Scientist: Which surface does this 84-residue minibinder cover on its target, a KAP NTPase domain-containing protein from a marine sediment metagenome?

Target: MENKINVIPLNNIDKSILEFLQNRLRNIFKKETCILDKINVPGNSFDQSRNQHNANKILNYLIENLPSKNIQDISLAILDLDIFVPSLNFVFGLAVNFPRICLISTARLDPLFYTNFNYSLKSKSLTPGLIKKAIIFV

Starting binder: MKKNYPTKKELKKDLDEEFKELKKEVKELKKAGKNEEIKELIKAFIDDLLVDIILLIMQYQPDEERQEFLWKEIQKNMKEILKI

This is the structural model for those sequences.
């Protein structure tokens, strides 16, 4: 059965980043990669004391509300807010195997994170990632 | 098919090589007064780093020790870039 990668933005993710990921993931995995409609971050995932979103709660919400019709598809959910699991101070991301859902946060990759501003990137990435493509993919 | 999780040494080596090149290019662009090009370069680098982290998450389960190490190394290098 043929499957694809579905990129699901969960908040204010720049369109250029989504298109970049679509092209890179298509090339890396040799799979059709689609950008799906935005899903709102579930409000109950926010932990006020941490100022972070609970990744387990986000994943559970996605499992129950997955937009893909094919259970064999790989879902990549991406958001610009900081996430955690209870045993850790933060995570870059988290995954579940069935259905395959990978959640990733861009928050800690934003240089402005270190100055207490939310990162809002409207970027033109003209020559992304030339150095990394040959060595790490294996 | 399962892969061995990258070691801290392997992660640090890859990060050091990438950030070394970025630091070199940022310094050259700063000497030339090309601040907008520095911003574009950093954005492109962050996009590539995002792909690397996605690949780690898609291939391996979270590892507290390696995730904390990766974050500390990224944070250290980003602070150095911002000070140039």
């Amino acid at each position: 059965m043929e499957n694809k990668i579905n990129v699901i933005p969960l908040n204010n993710i720049d369109k250029s980043i989504l298109e970049f990921l679509q092209n890179r993931l298509r090339n890396i995995f040799k799979k059709e990669t689609c950008i799906l409609d935005k899903i709102n971050v579930p409000g109950n995932s926010f932990d006020q004391s941490r100022n972070q979103h609970n990744a387990n709660k986000i994943l559970n919400y996605l499992i129950e509300n997955l937009p893909s019709k094919n259970i064999q598809d790989i879902s990549l959910a991406i958001l610009d807010l900081d996430i955690f699991v209870p045993s850790l101070n933060f995570v870059f991301g988290l995954a579940v195997n069935f259905p395959r859902i990978c959640l990733i946060s861009t928050a800690r990759l934003d240089p402005l994170f270190y100055t207490n501003f939310n990162y809002s990137l409207k970027s033109k990435s003209l020559t992304p990632g030339l150095i990394k493509k040959a060595i790490i993919f294996v | 098919m399962k892969k061995n999780y990258p070691t801290k040494k392997e992660l640090k080596k890859d990060l050091d090589e990438e950030f070394k090149e970025l630091k070199k290019e940022v310094k050259e662009l700063k000497k030339a007064g090309k601040n907008e090009e520095i911003k574009e370069l950093i954005k492109a680098f962050i996009d590539d780093l995002l792909v690397d982290i996605i690949l780690l998450i898609m291939q391996y389960q979270p590892d507290e020790e390696r995730q904390e190490f990766l974050w500390k190394e990224i944070q250290k290098n980003m602070k150095e870039i911002l000070k140039i």

Colleague: A largely hydrophobic face, where target strands carrying L76 and I104 meet helices carrying F20 and L109 and a loop carrying F92. The binder lays its second and third helices across it. All structures and outcomes here are computed predictions, untested by experiment.

Scientist: Binder loop residue Q61 grazes target A95, N97 and R100. How would you describe the impact of Q61S?

Colleague: Negligible, by prediction. The pose shifts and serine finds no lasting contact, suggesting those glancing touches contribute little.

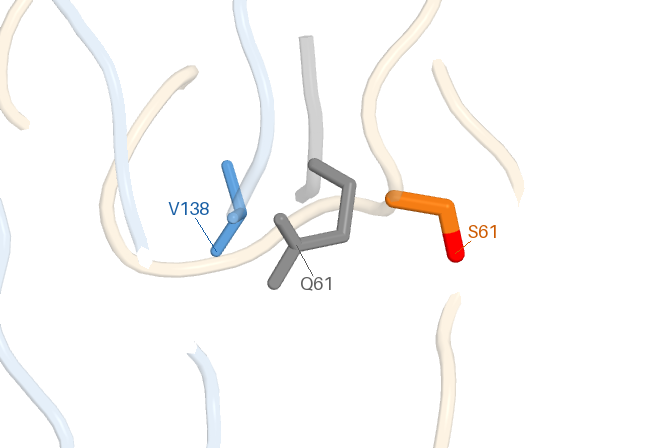
Q61S near target V138, with the old binder overlaid on the new pose, the old side chain gray, the new orange and target residues blue. Here and below, any dashes link polar atoms that lie close in one sampled model; only those that persist from model to model count as bonds in the text.

Scientist: In helix 2, I46 touches target L109 and P111, while L50 meets target L21, I104, T106 and L109. Does I46L with L50Y outperform the running best?

Colleague: No, it is predicted to underperform. L46 keeps only P111, Y50 adds target L130, and the binder moves. Tyrosine may be too bulky or polar, but this candidate cannot separate the replacements.

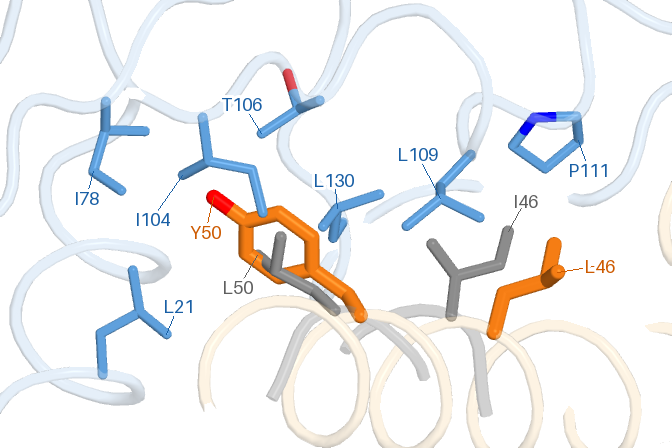
I46L and L50Y among target L21, I104, L109, P111 and L130.

Scientist: L49 in helix 2 brushes target L109, and K79 in helix 3 has no stable partner. Is L49I with K79R an improvement?

Colleague: No, it's modelled as on par. Although the pose shifts, both positions stay peripheral, which may explain the tolerance.

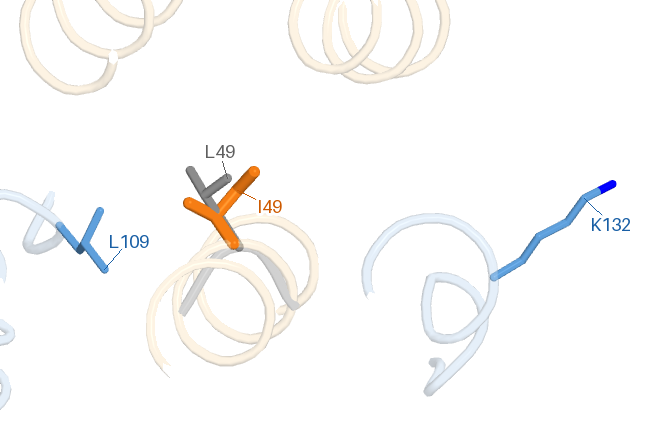
L49I with target L109 and K132.

Scientist: I54 in helix 2 rests against target L21, L76 and I104. Does I54W damage the interface?

Colleague: Yes, predicted binding suffers. Tryptophan keeps L76 but trades the others for target L25, F29 and C102, while binder V51, L55 and M58 lose contacts. The large ring probably displaces the helix.

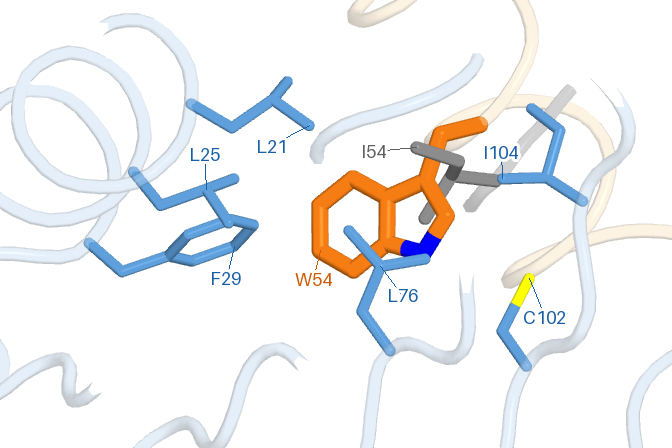
I54W among target L21, L25, F29, L76, C102 and I104.

Scientist: Its neighbor L55 lies against target I28 and F29. How does L55F alter the interaction?

Colleague: Computed binding is essentially unaltered. Phenylalanine keeps both partners in a shifted pose, so this patch seems to accept either hydrophobic shape.

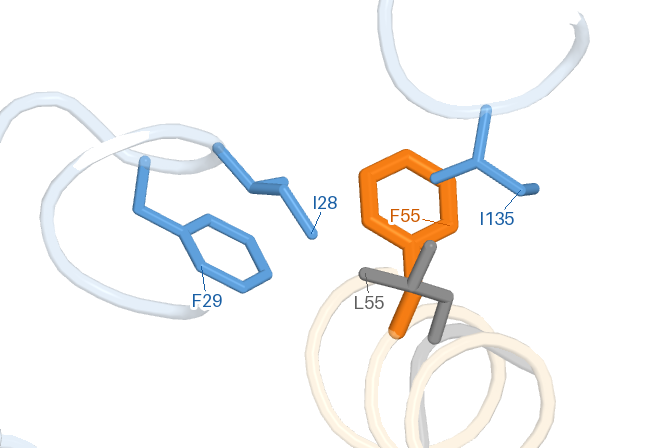
L55F with target I28, F29 and I135.

Scientist: M58 in helix 2 contacts target F29 and C102, with a backbone hydrogen bond to target R100. Is the effect of M58D on affinity positive, negative or null?

Colleague: Null, as modelled. Aspartate forms a salt bridge with R100, perhaps offsetting the lost packing. The starting design remains the running best.

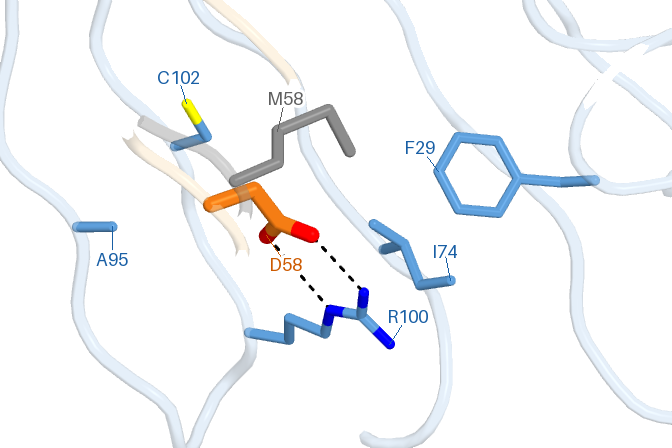
M58D with target F29, R100 and C102.

Scientist: Beside it, I57 covers target F92, G93, L94 and I104. What impact does I57F have?

Colleague: A positive one, the predictions say, so it carries forward. Phenylalanine meets F92, G93 and I104, and the shifted pose brings binder I74 onto F92. Since glycine has no side chain, G93 may leave room for a flat ring.

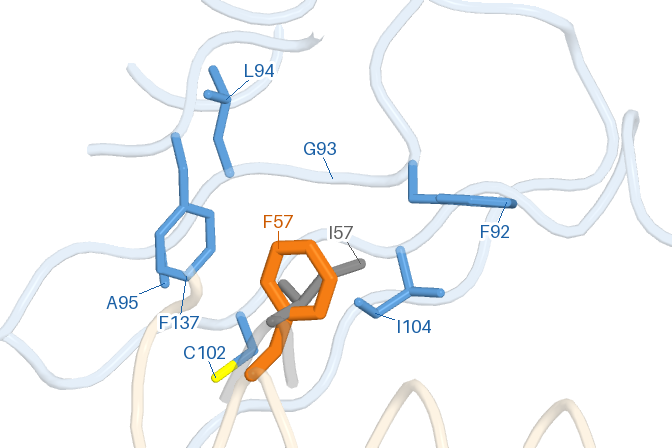
I57F among target F92, G93, L94 and I104.

Scientist: In helix 3, R66 has no regular contact and L70 skims target F92. Is it correct that R66K with L70H outperforms the running best?

Colleague: Correct, it is predicted to, and both are kept. H70 settles against F92, K66 stays unengaged, and binder F57 reaches target C102. Ring against ring is a plausible benefit, though neither replacement is tested alone.

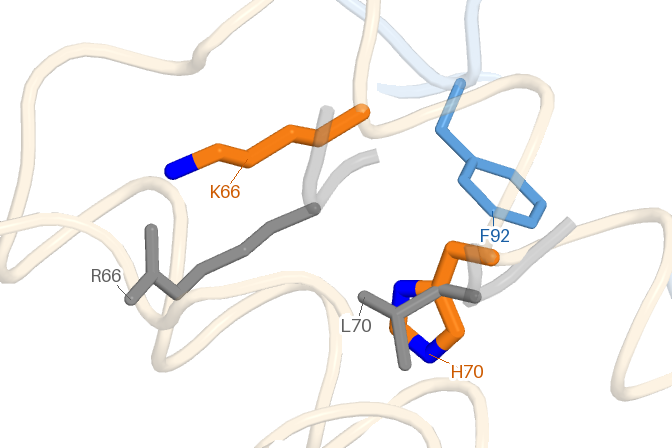
R66K and L70H with target F92.

Scientist: Binder F57 now touches target F92, G93, L94, C102 and I104, with a backbone hydrogen bond to R100. Is F57Y an improvement?

Colleague: No, it's a large predicted step backward. Tyrosine keeps that bond but loses L94 and C102. Its hydroxyl is probably costly to bury among these nonpolar groups.

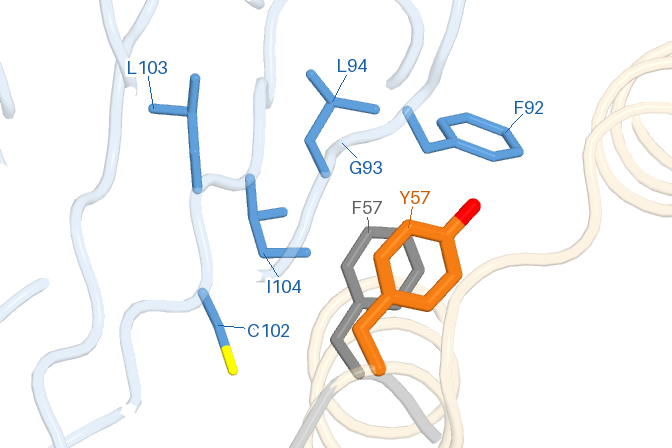
F57Y among target F92, G93, L94, C102 and I104.

Scientist: W71 in helix 3 spans target F90, F92, R108, F113 and Y114. Can you tell me whether W71N harms the interface?

Colleague: It is expected to benefit binding, and joins the running best. Asparagine keeps only F90 and F92, but binder L49 and Q59 now engage target L109 and F29, respectively. Removing bulk may let the binder settle better, though other contacts disappear and the explanation is uncertain.

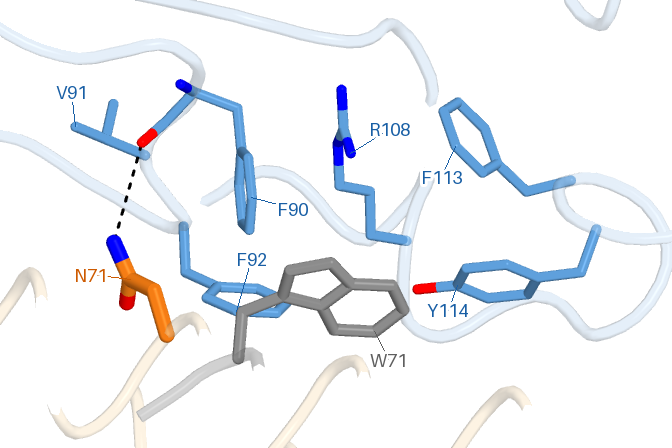
W71N with target F90, F92, R108, F113 and Y114.

Scientist: D48 in helix 2 forms a salt bridge with target R24, and binder Q61 now hydrogen-bonds to target N97. How does D48E with Q61S change the interaction?

Colleague: The modelled interaction is greatly diminished. Both links survive, but the pose moves, and binder Q59 loses target F29 while binder E64 loses target S87 and L88. Glutamate's extra length might shift the helix, though either replacement could contribute.

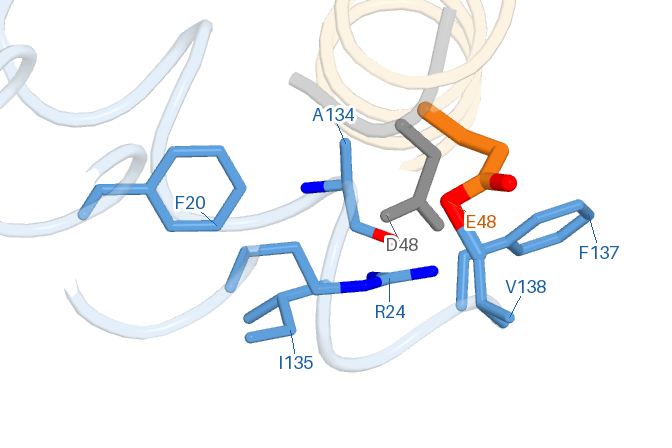
D48E with target F20, R24 and F137.

Scientist: Binder I46 still sits against target L109 and P111. Is the effect of I46D positive, negative or null?

Colleague: Strongly negative, by prediction. This candidate cannot be placed reliably on the target, probably because a charge is poorly tolerated against that nonpolar patch.

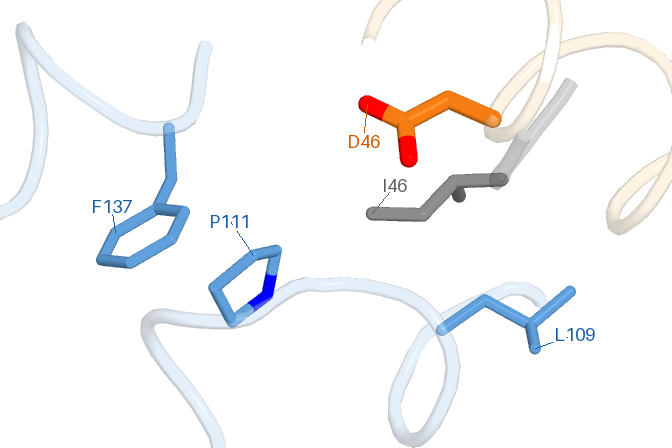
I46D overlaid on the earlier design's pose, with target L109, P111 and F137.

Scientist: Starting from those same contacts, how would you describe I46L alone?

Colleague: Its computed impact is negligible. Leucine retains only P111, yet staying hydrophobic seems sufficient. That points toward L50Y in the earlier pair, although the background differs.

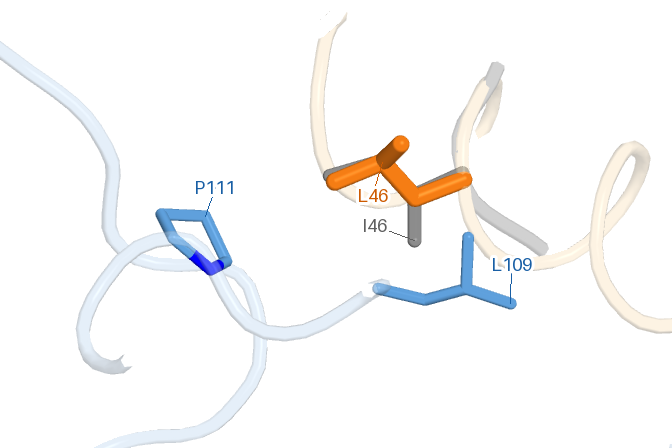
I46L with target L109 and P111.

Scientist: K39 in helix 2 just reaches target I136. Does K39L outperform the running best?

Colleague: No, predicted performance is on par. Leucine does nestle against I136, but this outlying contact apparently adds little.

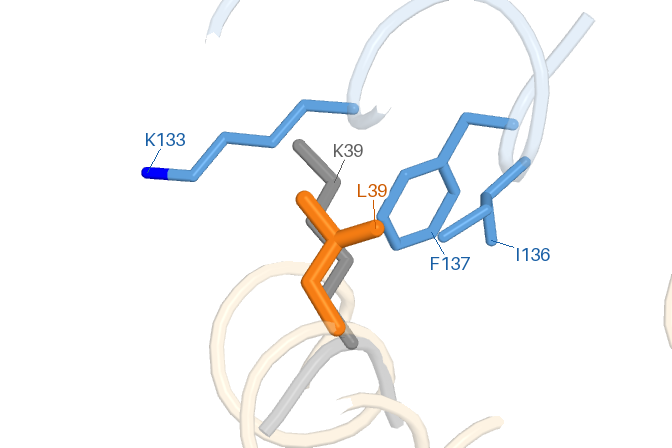
K39L with target K133, I136 and F137.

Scientist: D47 in that helix leans on target F20. Is D47N an improvement?

Colleague: No, it's about level in the predictions. Asparagine keeps F20, suggesting the contact needs no charge.

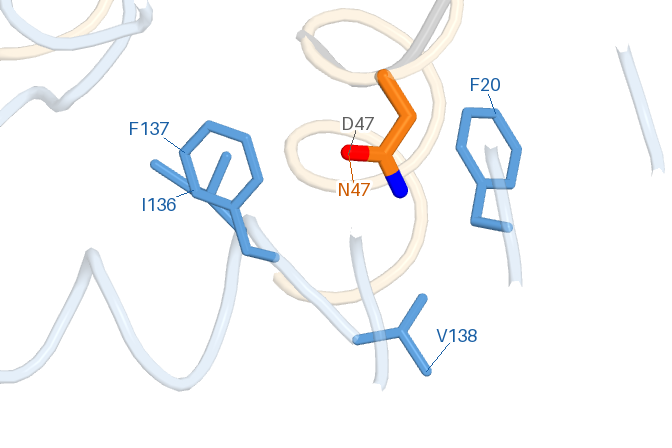
D47N with target F20, I136, F137 and V138.

Scientist: L41 in helix 2 has no lasting target contact, while Q61 bonds to target N97. Does L41A with Q61S damage the interface?

Colleague: No, binding is expected to hold, though neither new residue steadily touches the target. The N97 bond looks dispensable, making D48E the likelier cause of the earlier drop.

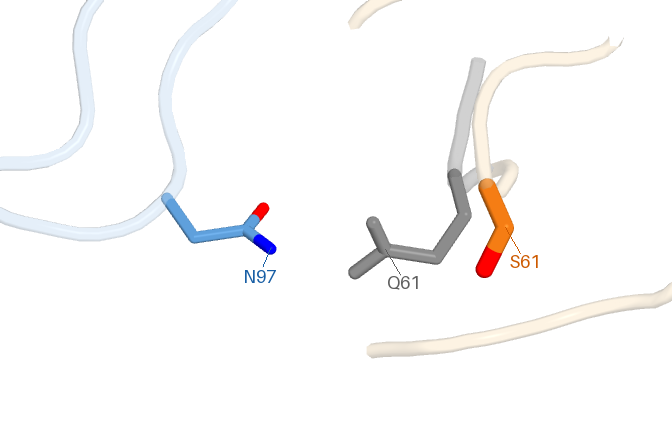
Q61S with target N97.

Scientist: In helix 3, E68 lies on target L88 and K72 has no consistent partner. How does E68A with K72E alter the interaction?

Colleague: It leaves predicted binding about the same. A68 only grazes L88, E72 brushes target F90, and binder F57 loses its backbone bond to target R100. Neither replaced side chain appears essential.

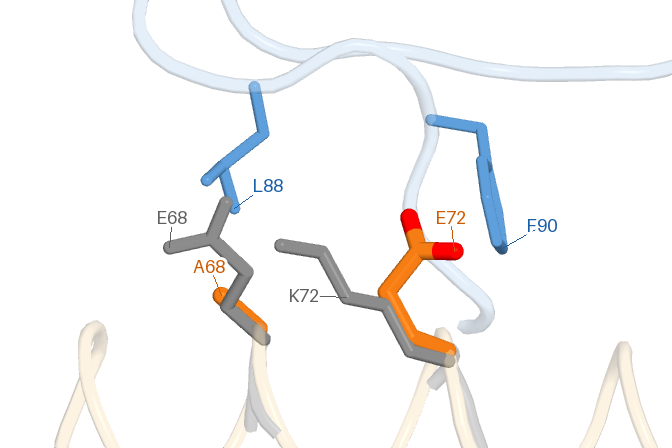
E68A and K72E with target L88 and F90.

Scientist: Which candidate is best overall?

Colleague: The one carrying I57F, R66K, L70H and W71N. It is predicted to bind far better than the start, with a confidently modelled interface.

Final binder: MKKNYPTKKELKKDLDEEFKELKKEVKELKKAGKNEEIKELIKAFIDDLLVDIILLFMQYQPDEEKQEFHNKEIQKNMKEILKI

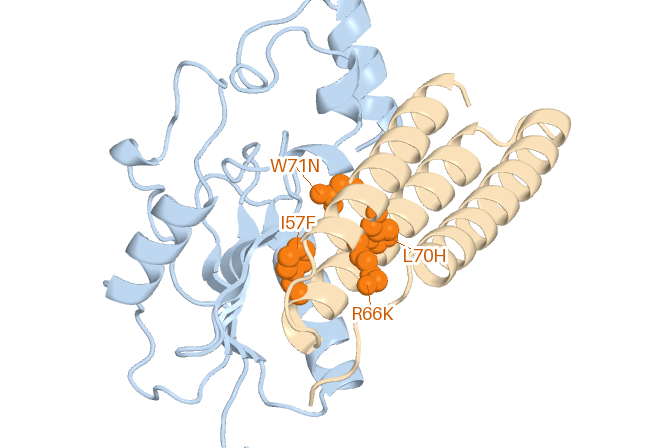
The final complex, with the target pale blue, the binder pale orange and the changed side chains as orange spheres.

Scientist: What does this target want from a binder?

Colleague: The predictions favor a hydrophobic stripe along binder helix 2: isoleucine or leucine at 46 against target P111, L50 and I54 against target L21, and leucine or phenylalanine at 55 against target I28 and F29. At 57 they prefer phenylalanine, over target G93 and I104. Beside the stripe, aspartate at 48 looks the safer partner for target R24.

On helix 3 they favor asparagine over tryptophan at 71, facing target F90 and F92, and K66 with H70 as a pair. Binder Q75, M78 and L82 extend the modelled interface around target Y114, though no candidate varies them.

They argue against aspartate at 46, tryptophan at 54 and tyrosine at 57, and less certainly tyrosine at 50 and glutamate at 48. Matching each site's size and polarity seems to matter more than adding contacts.